# Substitutions in an antibody Fv modelled against a Lactobacillus helveticus mucin-binding protein

## The starting design

The starting design was an antibody Fv positioned against a sequence from a mucin-binding protein of Lactobacillus helveticus. All structures and outcomes described here came from computation rather than experiment.

Target: MKHGTVTYNPHDNPAKPGEPINPNDPNSPKVTDNDVDYSKSVKENIHYVGAGDQTPSDNVQNVTLTRSITVDRVTGNIISSTKWQPSQIDYK

Starting design: VH: EVQLQESGPSLVKPSQTLSLTCSVTGDSVKRQNWNWIRKFPGNKLEYMGYIDPTGDAYYNPSLKSRISITRDTSKNQYYLQLNSVTTEDTATYYCARDYMGDYIDYWGQGTTLTVSS VL: DVLMTQTPLSLPVSLGDQASISCRSSQSLSPSLLLEFLEWYLQKPGQSPKLLIYKGSNRASGVPDRFSGSGSGTDFTLKISRVEAEDLGVYYCFQNLQRPETFGAGTKLELK

Predicted starting complex, target first:
């Protein structure tokens, strides 16, 4: 029998490690750190070359990457993940 | 033992629509990222797009107005549709699995399409 | 689009040689330390492409240890320590950080 699944991501369905995967079943497997490895804020160094002493200094930009992680609700195992994608920073 | 098999026509006329099927065994099309990639004469590879586990499709902008990638989870298949083909679309077409978004580990054998009058 | 520049485009070798293939990207493929969105594929004659290296330096399952990947940022290298006949074919680098994902033009490894 196929188990049900749950998909975690930072925008639509965030989760915290240690909470039950099924909130209606506190004995279900717990959310792990790997289940919420769906967001990274990284610095990207843009290095310019070829202009001699007119070469601009490096440009460091913050890039947020996100993905969605799908987990088996019964076993707690990660089944799949979407690819990392650049994301807009949400404004609130 | 994941296996992918492309099927579809080997010859299409200019302005027609190419439709290809990828049949998957050993895994579910609901669970991974499923790509279409083509190799032109001269050995250049082009990434065309993919459908992700949530059913969302993503396309190379060079093909955006012409390409559609869909799936049928009950048949465990996913599909390429490429509209308004020209001779520049002559290529070998591969379906391929991207495991967890990390790498492309299984490829079909490829199917060669010729676009010719 | 991220431009992937492979050099050389053709690499004639004798069996037993070392081989080195460069891939340079127009944008960084290393958004964080130890995370490189760069893969290497080999397509042997008459076969489909096959994964060799992912995330810059990790060998795929079943890939001999004579293959190694290195590099970060925009500059990546695939090395083959002792070329065997089964290694002949076209090598492609591939970036999967930014849409559209892009391949290098390929490097044909062939006998002299």
């Amino acid at each position: 029998m196929k188990h049900g699944t749950v998909t975690y991501n930072p925008h639509d369905n965030p989760a915290k490690p240690g909470e039950p995967i099924n909130p209606n079943d506190p004995n279900s497997p717990k959310v792990t750190d790997n289940d919420v490895d769906y967001s990274k804020s990284v610095k990207e160094n843009i290095h310019y070359v070829g202009a001699g002493d007119q070469t601009p200094s490096d440009n460091v930009q913050n890039v947020t990457l996100t993905r969605s992680i799908t987990v088996d609700r019964v076993t707690g195992n990660i089944i799949s993940s979407t690819k990392w994608q650049p994301s807009q920073i949400d404004y609130k | 033992e994941v296996q992918l098999q492309e099927s579809g026509p080997s010859l299409v006329k200019p302005s027609q629509t190419l439709s290809l099927t990828c049949s998957v065994t050993g895994d579910s099309v609901k669970r991974q990222n499923w790509n279409w990639i083509r190799k032109f004469p001269g050995n250049k590879l082009e990434y065309m797009g993919y459908i992700d586990p949530t059913g969302d499709a993503y396309y190379n902008p060079s093909l955006k107005s012409r390409i559609s990638i869909t799936r049928d989870t009950s048949k465990n298949q996913y599909y390429l549709q490429l509209n308004s083909v020209t001779t520049e679309d002559t290529a070998t077409y591969y379906c391929a699995r991207d495991y967890m978004g990390d790498y492309i580990d299984y490829w079909g054998q490829g199917t060669t399409l010729t676009v010719s009058s | 689009d991220v431009l992937m520049t492979q050099t050389p485009l053709s690499l004639p070798v004798s069996l037993g040689d070392q081989a080195s293939i460069s891939c340079r990207s127009s944008q960084s493929l290393s958004p964080s330390l130890l995370l490189e969105f760069l893969e290497w594929y080999l397509q042997k004659p008459g076969q489909s492409p096959k994964l060799l290296i992912y995330k810059g330096s990790n060998r795929a399952s079943g890939v001999p240890d004579r293959f190694s990947g290195s590099g970060s940022g925009t500059d990546f290298t695939l090395k083959i320590s002792r070329v065997e006949a089964e290694d002949l074919g076209v090598y492609y680098c591939f970036q999967n950080l930014q849409r559209p994902e892009t391949f290098g033009a390929g490097t044909k490894l062939e006998l002299k």

Residues were numbered sequentially along each chain, and antibody residues are labelled heavy or light.

The Fv sat mainly over the target stretch from Ile79 to Gln85. Heavy Arg31, Asn33, Asp52, Pro53 and Met100 lined the strand formed by target Ile79 to Thr82. In the adjoining loop, target Lys83 lay against heavy Tyr50, hydrogen-bonded to heavy Tyr47 and formed salt bridges with heavy Asp98 and light Glu101. Light Phe37 met target Trp84, and light Arg99 hydrogen-bonded to target Gln85. On other strands, light Pro31 and Ser32 covered target Val42, and light Leu97 touched target Leu65.

Each mutant was built from, and compared with, the best design up to that point, termed the incumbent.

## Heavy Tyr50Glu and light Ser28Lys/Phe37Met/Glu101Trp

The affinity of the mutant combining heavy Tyr50Glu with light Ser28Lys/Phe37Met/Glu101Trp was estimated to be lower than that of the starting design. Heavy Tyr50 and light Glu101 had both engaged target Lys83, light Phe37 had rested on target Trp84, and light Ser28 had only grazed target Glu44. The mutant could not be placed reliably on the target. Disruption around target Lys83 and Trp84 was a plausible cause, but no single substitution could be blamed.

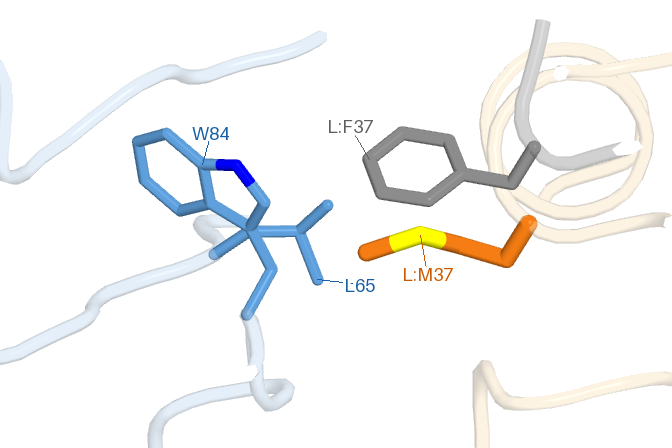
Light Phe37Met near target Leu65 and Trp84, with the old side chain in gray, the new one in orange and target residues in blue. These views use one predicted model apiece and draw its polar contacts as dashes; a bond that most other predictions lack is treated as absent in the text.

## Heavy Asp102Glu

Heavy Asp102Glu appeared beneficial to predicted binding. The aspartate, in CDR-H3, had made no consistent contact, whereas glutamate just reached target Arg67. An extra methylene preserves the negative charge while extending its reach, so the gain may have reflected a closer approach to the arginine, although the contact was marginal. This mutant became the incumbent.

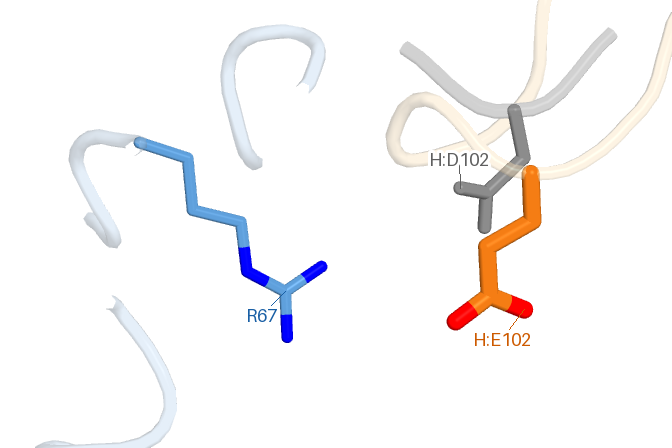
Heavy Asp102Glu with target Arg67.

## Heavy Gln32Met and light Leu35Tyr/Gln98Arg/Arg99Tyr

Relative to the incumbent, heavy Gln32Met with light Leu35Tyr/Gln98Arg/Arg99Tyr was expected to bind worse. Light Leu35 had lain against target Lys40, and light Arg99 against target Gln85. Heavy Gln32 had only brushed target Ile79, and light Gln98 had lacked a stable partner. No dependable complex emerged. The new tyrosines may have fitted poorly into established contacts, but their effects could not be separated from the others.

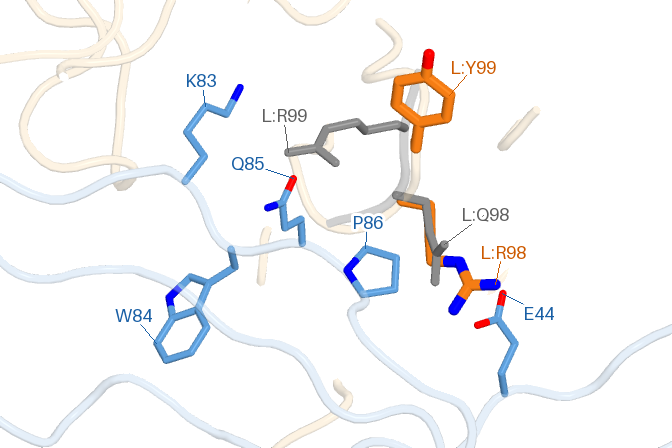
Light Gln98Arg/Arg99Tyr overlaid on the earlier pose, with target Glu44, Lys83, Trp84, Gln85 and Pro86.

## Light Phe37Lys

The predicted effect of light Phe37Lys was to weaken binding. This CDR-L1 phenylalanine had made an aromatic contact with target Trp84, and with lysine the placement of the Fv became uncertain. A flexible, charged side chain was presumably a poor replacement for a flat, nonpolar ring against the indole.

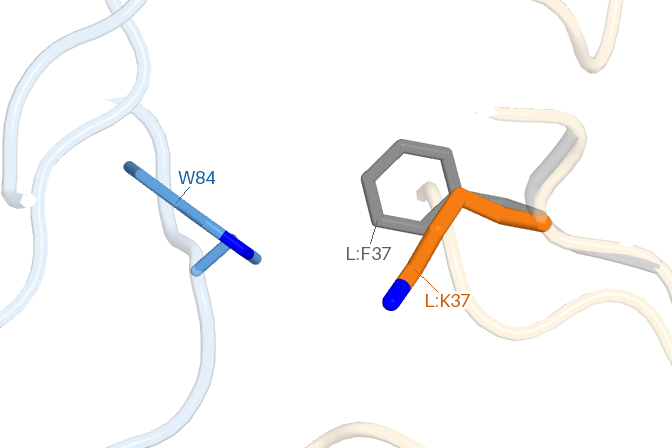
Light Phe37Lys overlaid on the earlier pose, with target Trp84.

## Heavy Asp98Tyr

Heavy Asp98Tyr was computed to be roughly neutral for binding relative to the incumbent. The CDR-H3 aspartate had both touched target Lys83 and formed a salt bridge with it. Tyrosine kept the contact without the charge pair, while heavy Met100 gained contact with target Ile79. The salt bridge therefore seemed replaceable, perhaps because added packing offset its loss. The substitution was not carried forward.

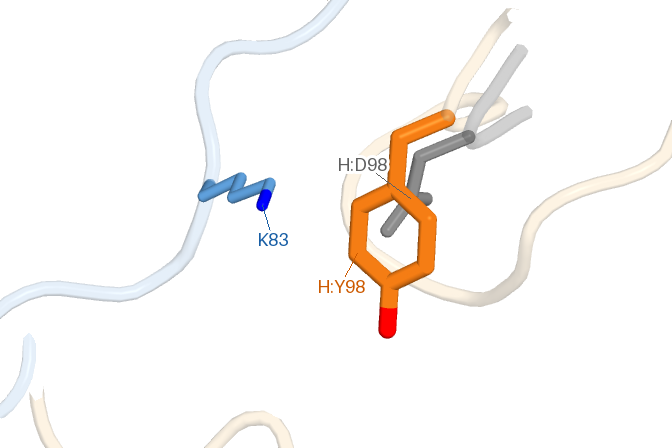
Heavy Asp98Tyr with target Lys83.

## Light Arg99Met

The affinity of the light Arg99Met mutant was estimated to be far lower than that of the incumbent. This CDR-L3 arginine had rested against target Gln85, and no credible arrangement was found once it was replaced. Methionine is also long and flexible, so the large loss suggested that the charge, hydrogen-bonding capacity or flat shape of the guanidinium group mattered.

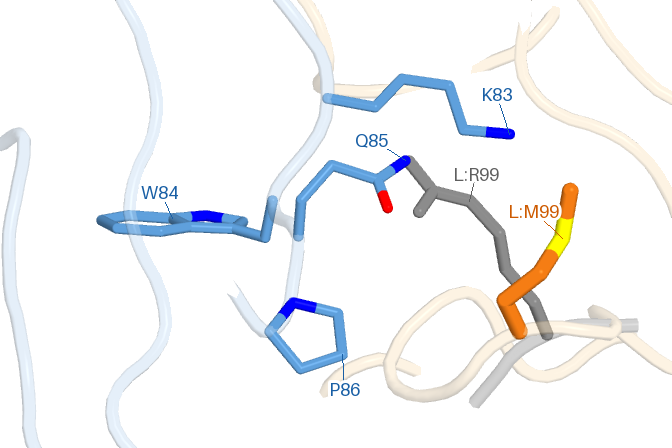
Light Arg99Met with target Lys83, Trp84, Gln85 and Pro86.

## Heavy Met100Glu

Heavy Met100Glu appeared detrimental to modelled binding. The CDR-H3 methionine had lain across target Ser80 and Ser81, while the contacts of glutamate could not be established. Holding a carboxylate against this uncharged stretch may have cost hydration without providing a salt bridge in return.

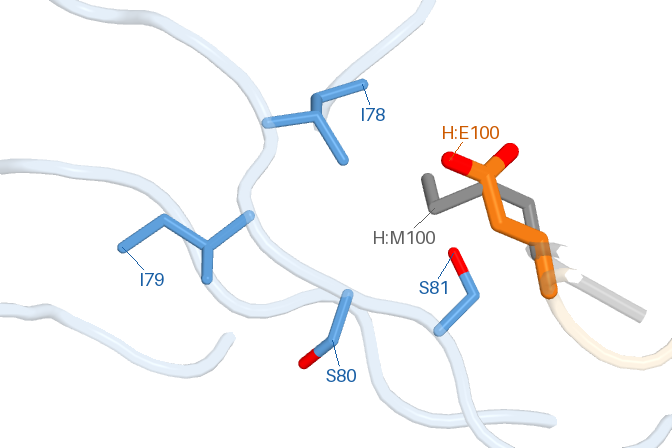
Heavy Met100Glu with target Ile78, Ile79, Ser80 and Ser81.

## Heavy Tyr50Arg

Relative to the incumbent, heavy Tyr50Arg was predicted to bind worse. The CDR-H2 tyrosine had flanked target Lys83, and the arginine mutant had no well-defined position. Repulsion from the lysine was possible. However, an earlier mutant with glutamate here had also fared worse, albeit with other substitutions, and loss of the aromatic surface would fit both results.

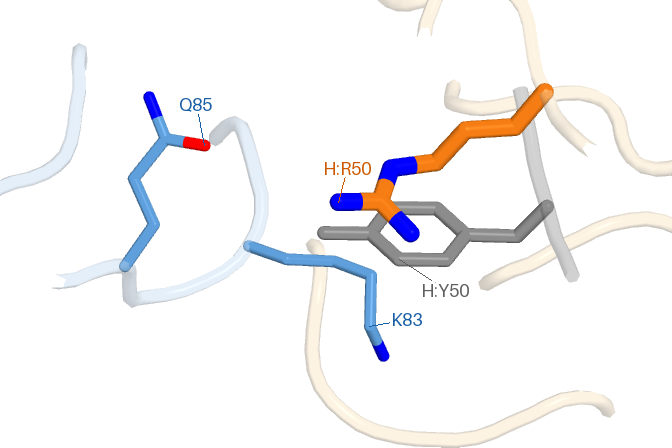
Heavy Tyr50Arg with target Lys83 and Gln85.

## Heavy Arg31Gln and light Asn96Glu/Gln98Ser/Arg99Tyr

The computed effect of heavy Arg31Gln with light Asn96Glu/Gln98Ser/Arg99Tyr was to weaken binding. Heavy Arg31 had contacted target Ile79 and made a backbone hydrogen bond to target Ser80. Light Asn96 had hydrogen-bonded to target Lys83, light Arg99 had met target Gln85, and light Gln98 had made no lasting contact. The new interface was unresolved. Loss of light Arg99 was a reasonable suspect, given the methionine result, but was not isolated here.

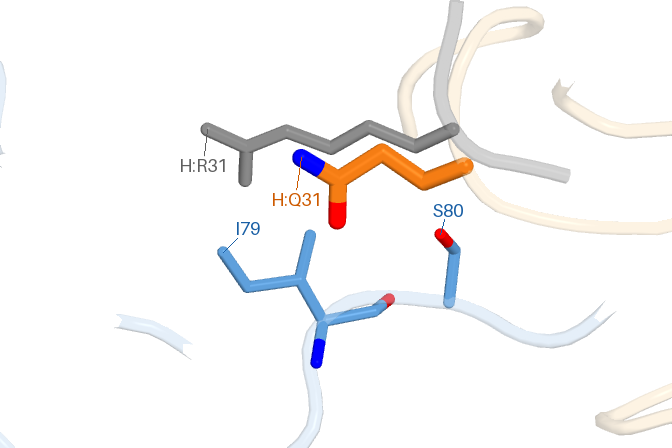
Heavy Arg31Gln with target Ile79 and Ser80.

## Heavy Pro53Met

Heavy Pro53Met was expected to be about neutral for binding relative to the incumbent. The CDR-H2 proline had covered target Ser80, Ser81 and Thr82, and methionine extended this coverage to target Ser68 and Ile69. Heavy Tyr50 gained a hydrogen bond to target Gln85, heavy Met100 exchanged packing on target Ser81 for Ile79, and heavy Asn33 drew away from target Lys83. These changes apparently balanced out, and proline was retained.

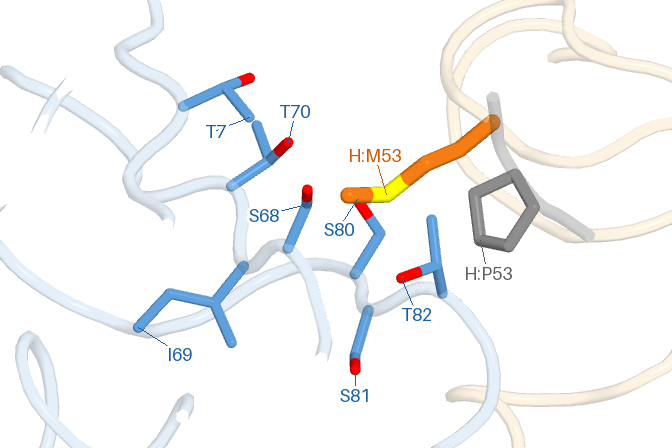
Heavy Pro53Met with target Thr7, Ser68 to Thr70, and Ser80 to Thr82.

## Heavy Tyr58Met/Asp98Glu and light Gln98Arg/Arg99Leu

For heavy Tyr58Met/Asp98Glu with light Gln98Arg/Arg99Leu, affinity was estimated to be far below that of the incumbent. Heavy Tyr58 had hydrogen-bonded to target Gln85, which light Arg99 also contacted. Heavy Asp98 had paired with target Lys83, and light Gln98 had lacked a regular partner. No trustworthy complex was obtained. Because glutamate preserved the charge at heavy position 98, the changes around target Gln85 seemed the likelier cause.

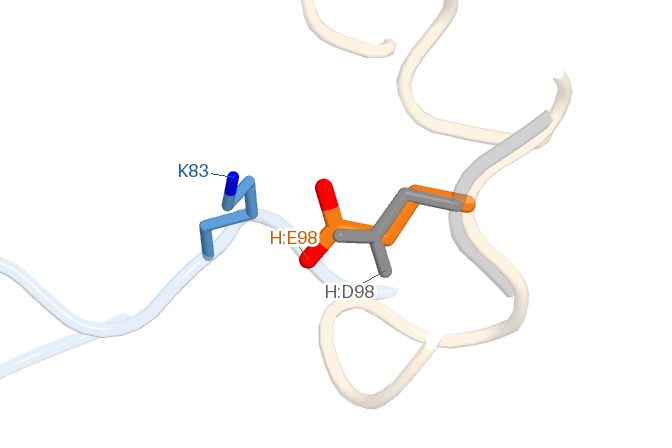
Heavy Asp98Glu overlaid on the earlier pose, with target Lys83.

## Light Arg99Leu

Light Arg99Leu alone appeared severely detrimental to predicted binding. As with methionine, replacing the arginine beside target Gln85 left the Fv without a reliable placement. This substitution could thus have sufficed for the large loss in the preceding mutant. The two nonpolar replacements pointed to a need for arginine's polar end, although its modest contact did not explain the size of the effect.

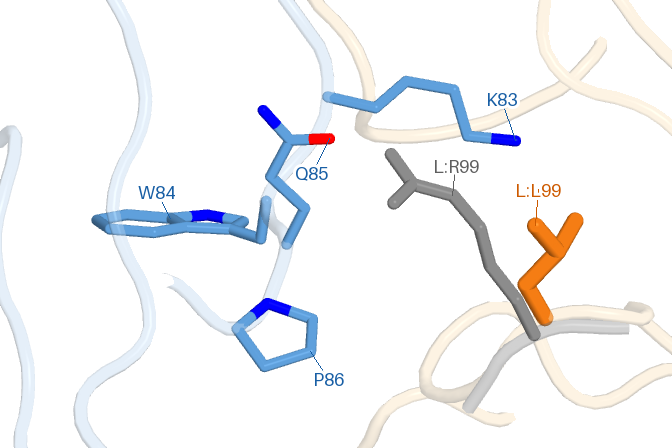
Light Arg99Leu overlaid on the earlier pose, with target Lys83, Trp84, Gln85 and Pro86.

## Heavy Asn33Gly/Tyr50Asp/Tyr58Asp and light Phe37Tyr

Relative to the incumbent, heavy Asn33Gly/Tyr50Asp/Tyr58Asp with light Phe37Tyr was predicted to bind far worse. Heavy Asn33 had hydrogen-bonded to the backbone of target Ser81 and, with heavy Tyr50, had bordered target Lys83. Heavy Tyr58 had engaged target Gln85, and light Phe37 target Trp84. The new contacts could not be assigned. Shortening the heavy-chain side chains probably removed much of the complementary surface, but individual contributions remained unknown.

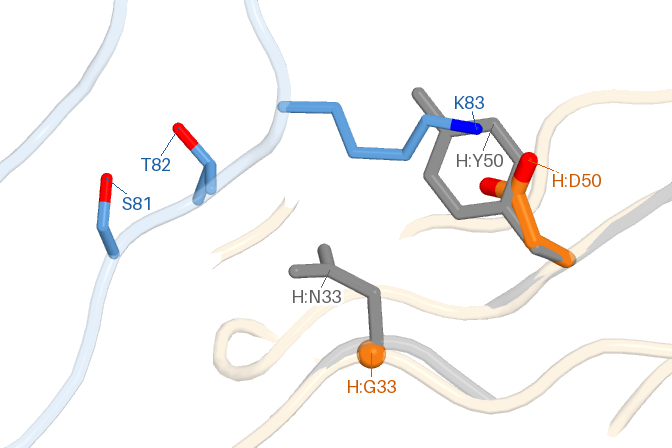
Heavy Asn33Gly/Tyr50Asp overlaid on the earlier pose, with target Ser81, Thr82 and Lys83.

## Light Ser32Glu

The modelled effect of light Ser32Glu was to strengthen binding greatly. In the incumbent, this CDR-L1 serine had no persistent contact. Glutamate lay against target Val42, as did light Leu33, and light Ser30 gained packing and a hydrogen bond with target Glu44. Heavy Asp98 lost its packing against target Lys83.

The new carboxylate sat close to the like charge of target Glu44, so local charge pairing did not explain the gain. A better seating of CDR-L1 as a whole may have outweighed the repulsion. This mutant, which also carried heavy Asp102Glu, became the incumbent.

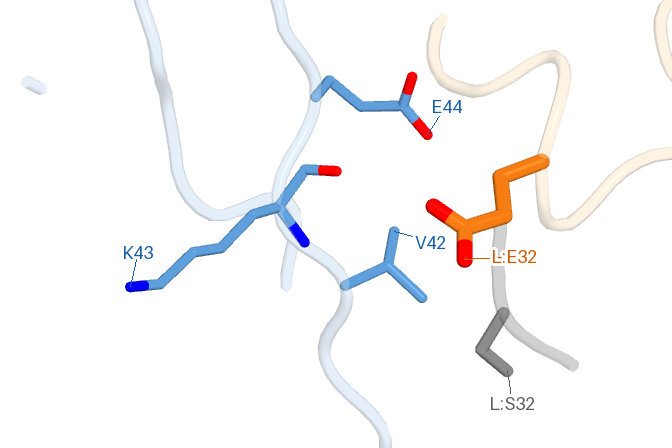
Light Ser32Glu with target Val42, Lys43 and Glu44, the earlier binder being overlaid on the new pose.

## Heavy Lys30Asn/Gln32Leu/Asp52Tyr and light Leu97Met

Heavy Lys30Asn/Gln32Leu/Asp52Tyr with light Leu97Met was predicted to benefit binding relative to the incumbent. Heavy Asp52 had only skimmed target Thr82. Tyrosine spread across target Thr70 and Ser80 to Thr82, hydrogen-bonding to the Thr70 side chain and to the backbones of Thr70 and Ser80. At heavy position 32, a faint contact with target Ile79 became a hydrogen bond between backbones. Light Met97 settled against target Leu65, which leucine had scarcely reached, and heavy Asn30 grazed target Lys2 and Ile79, where lysine had made no regular contact.

Nearby, heavy Asn33 gained a hydrogen bond to target Ser80, and target Lys83 gained packing from heavy Tyr47 and a hydrogen bond from heavy Tyr50 to its backbone. Heavy Arg31, Asn33 and Pro53 lost packing on target Ile79, Lys83 and Thr82, respectively. The ring and hydroxyl of heavy Tyr52 seemed well suited to small polar residues, but the gain could be credited only to the whole set, which was kept.

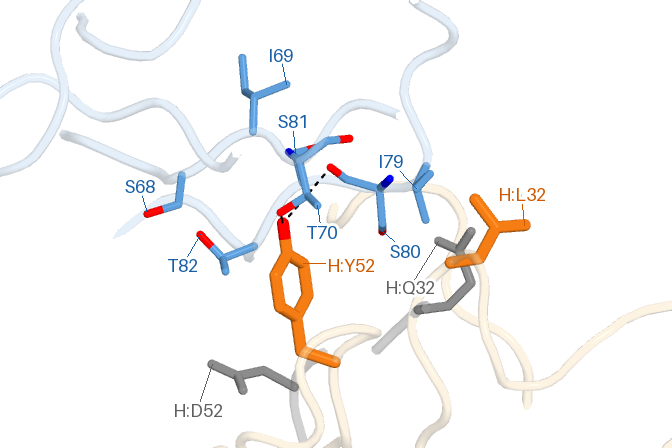
Heavy Gln32Leu/Asp52Tyr with target Ser68 to Thr70 and Ile79 to Thr82.

## The resulting design

The best design carried heavy Lys30Asn/Gln32Leu/Asp52Tyr/Asp102Glu and light Ser32Glu/Leu97Met. It was predicted to bind far better than the starting design, and its interface was modelled with confidence.

Final design: VH: EVQLQESGPSLVKPSQTLSLTCSVTGDSVNRLNWNWIRKFPGNKLEYMGYIYPTGDAYYNPSLKSRISITRDTSKNQYYLQLNSVTTEDTATYYCARDYMGEYIDYWGQGTTLTVSS VL: DVLMTQTPLSLPVSLGDQASISCRSSQSLSPELLLEFLEWYLQKPGQSPKLLIYKGSNRASGVPDRFSGSGSGTDFTLKISRVEAEDLGVYYCFQNMQRPETFGAGTKLELK

In this complex, heavy Glu102 formed a salt bridge with target Arg67, and light Glu36 formed another with target Lys40. Light Glu32 made a backbone hydrogen bond to target Glu44.

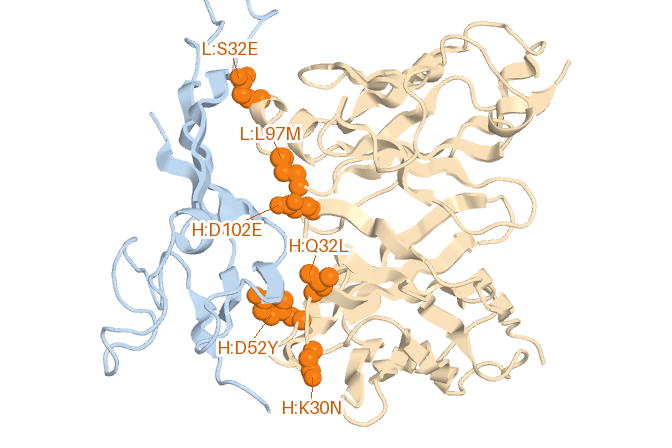
The whole final complex, with the target in pale blue, the binder in pale orange and side chains that differ from the start as orange spheres.

## What the predictions favored

The predictions favored a binder that followed target Ile79 to Pro86 while seating CDR-L1 against target Val42 and Glu44. Single substitutions supported keeping light Arg99 beside target Gln85, the aromatic light Phe37 and heavy Tyr50 against target Trp84 and Lys83, and the uncharged heavy Met100 along the strand. Glutamate was preferred to serine at light position 32, and to aspartate at heavy position 102, facing target Arg67. Heavy Asn30, Leu32 and Tyr52 and light Met97 were favored as a group, with the tyrosine spanning a serine- and threonine-rich target surface. Heavy positions 53 and 98 tolerated methionine and tyrosine, respectively, without clear benefit.

The predictions argued against lysine at light position 37, arginine at heavy position 50 and glutamate at heavy position 100, each of which put a charge in place of a packing side chain. Among single substitutions, they argued most strongly against replacing light Arg99 with a nonpolar residue such as methionine or leucine.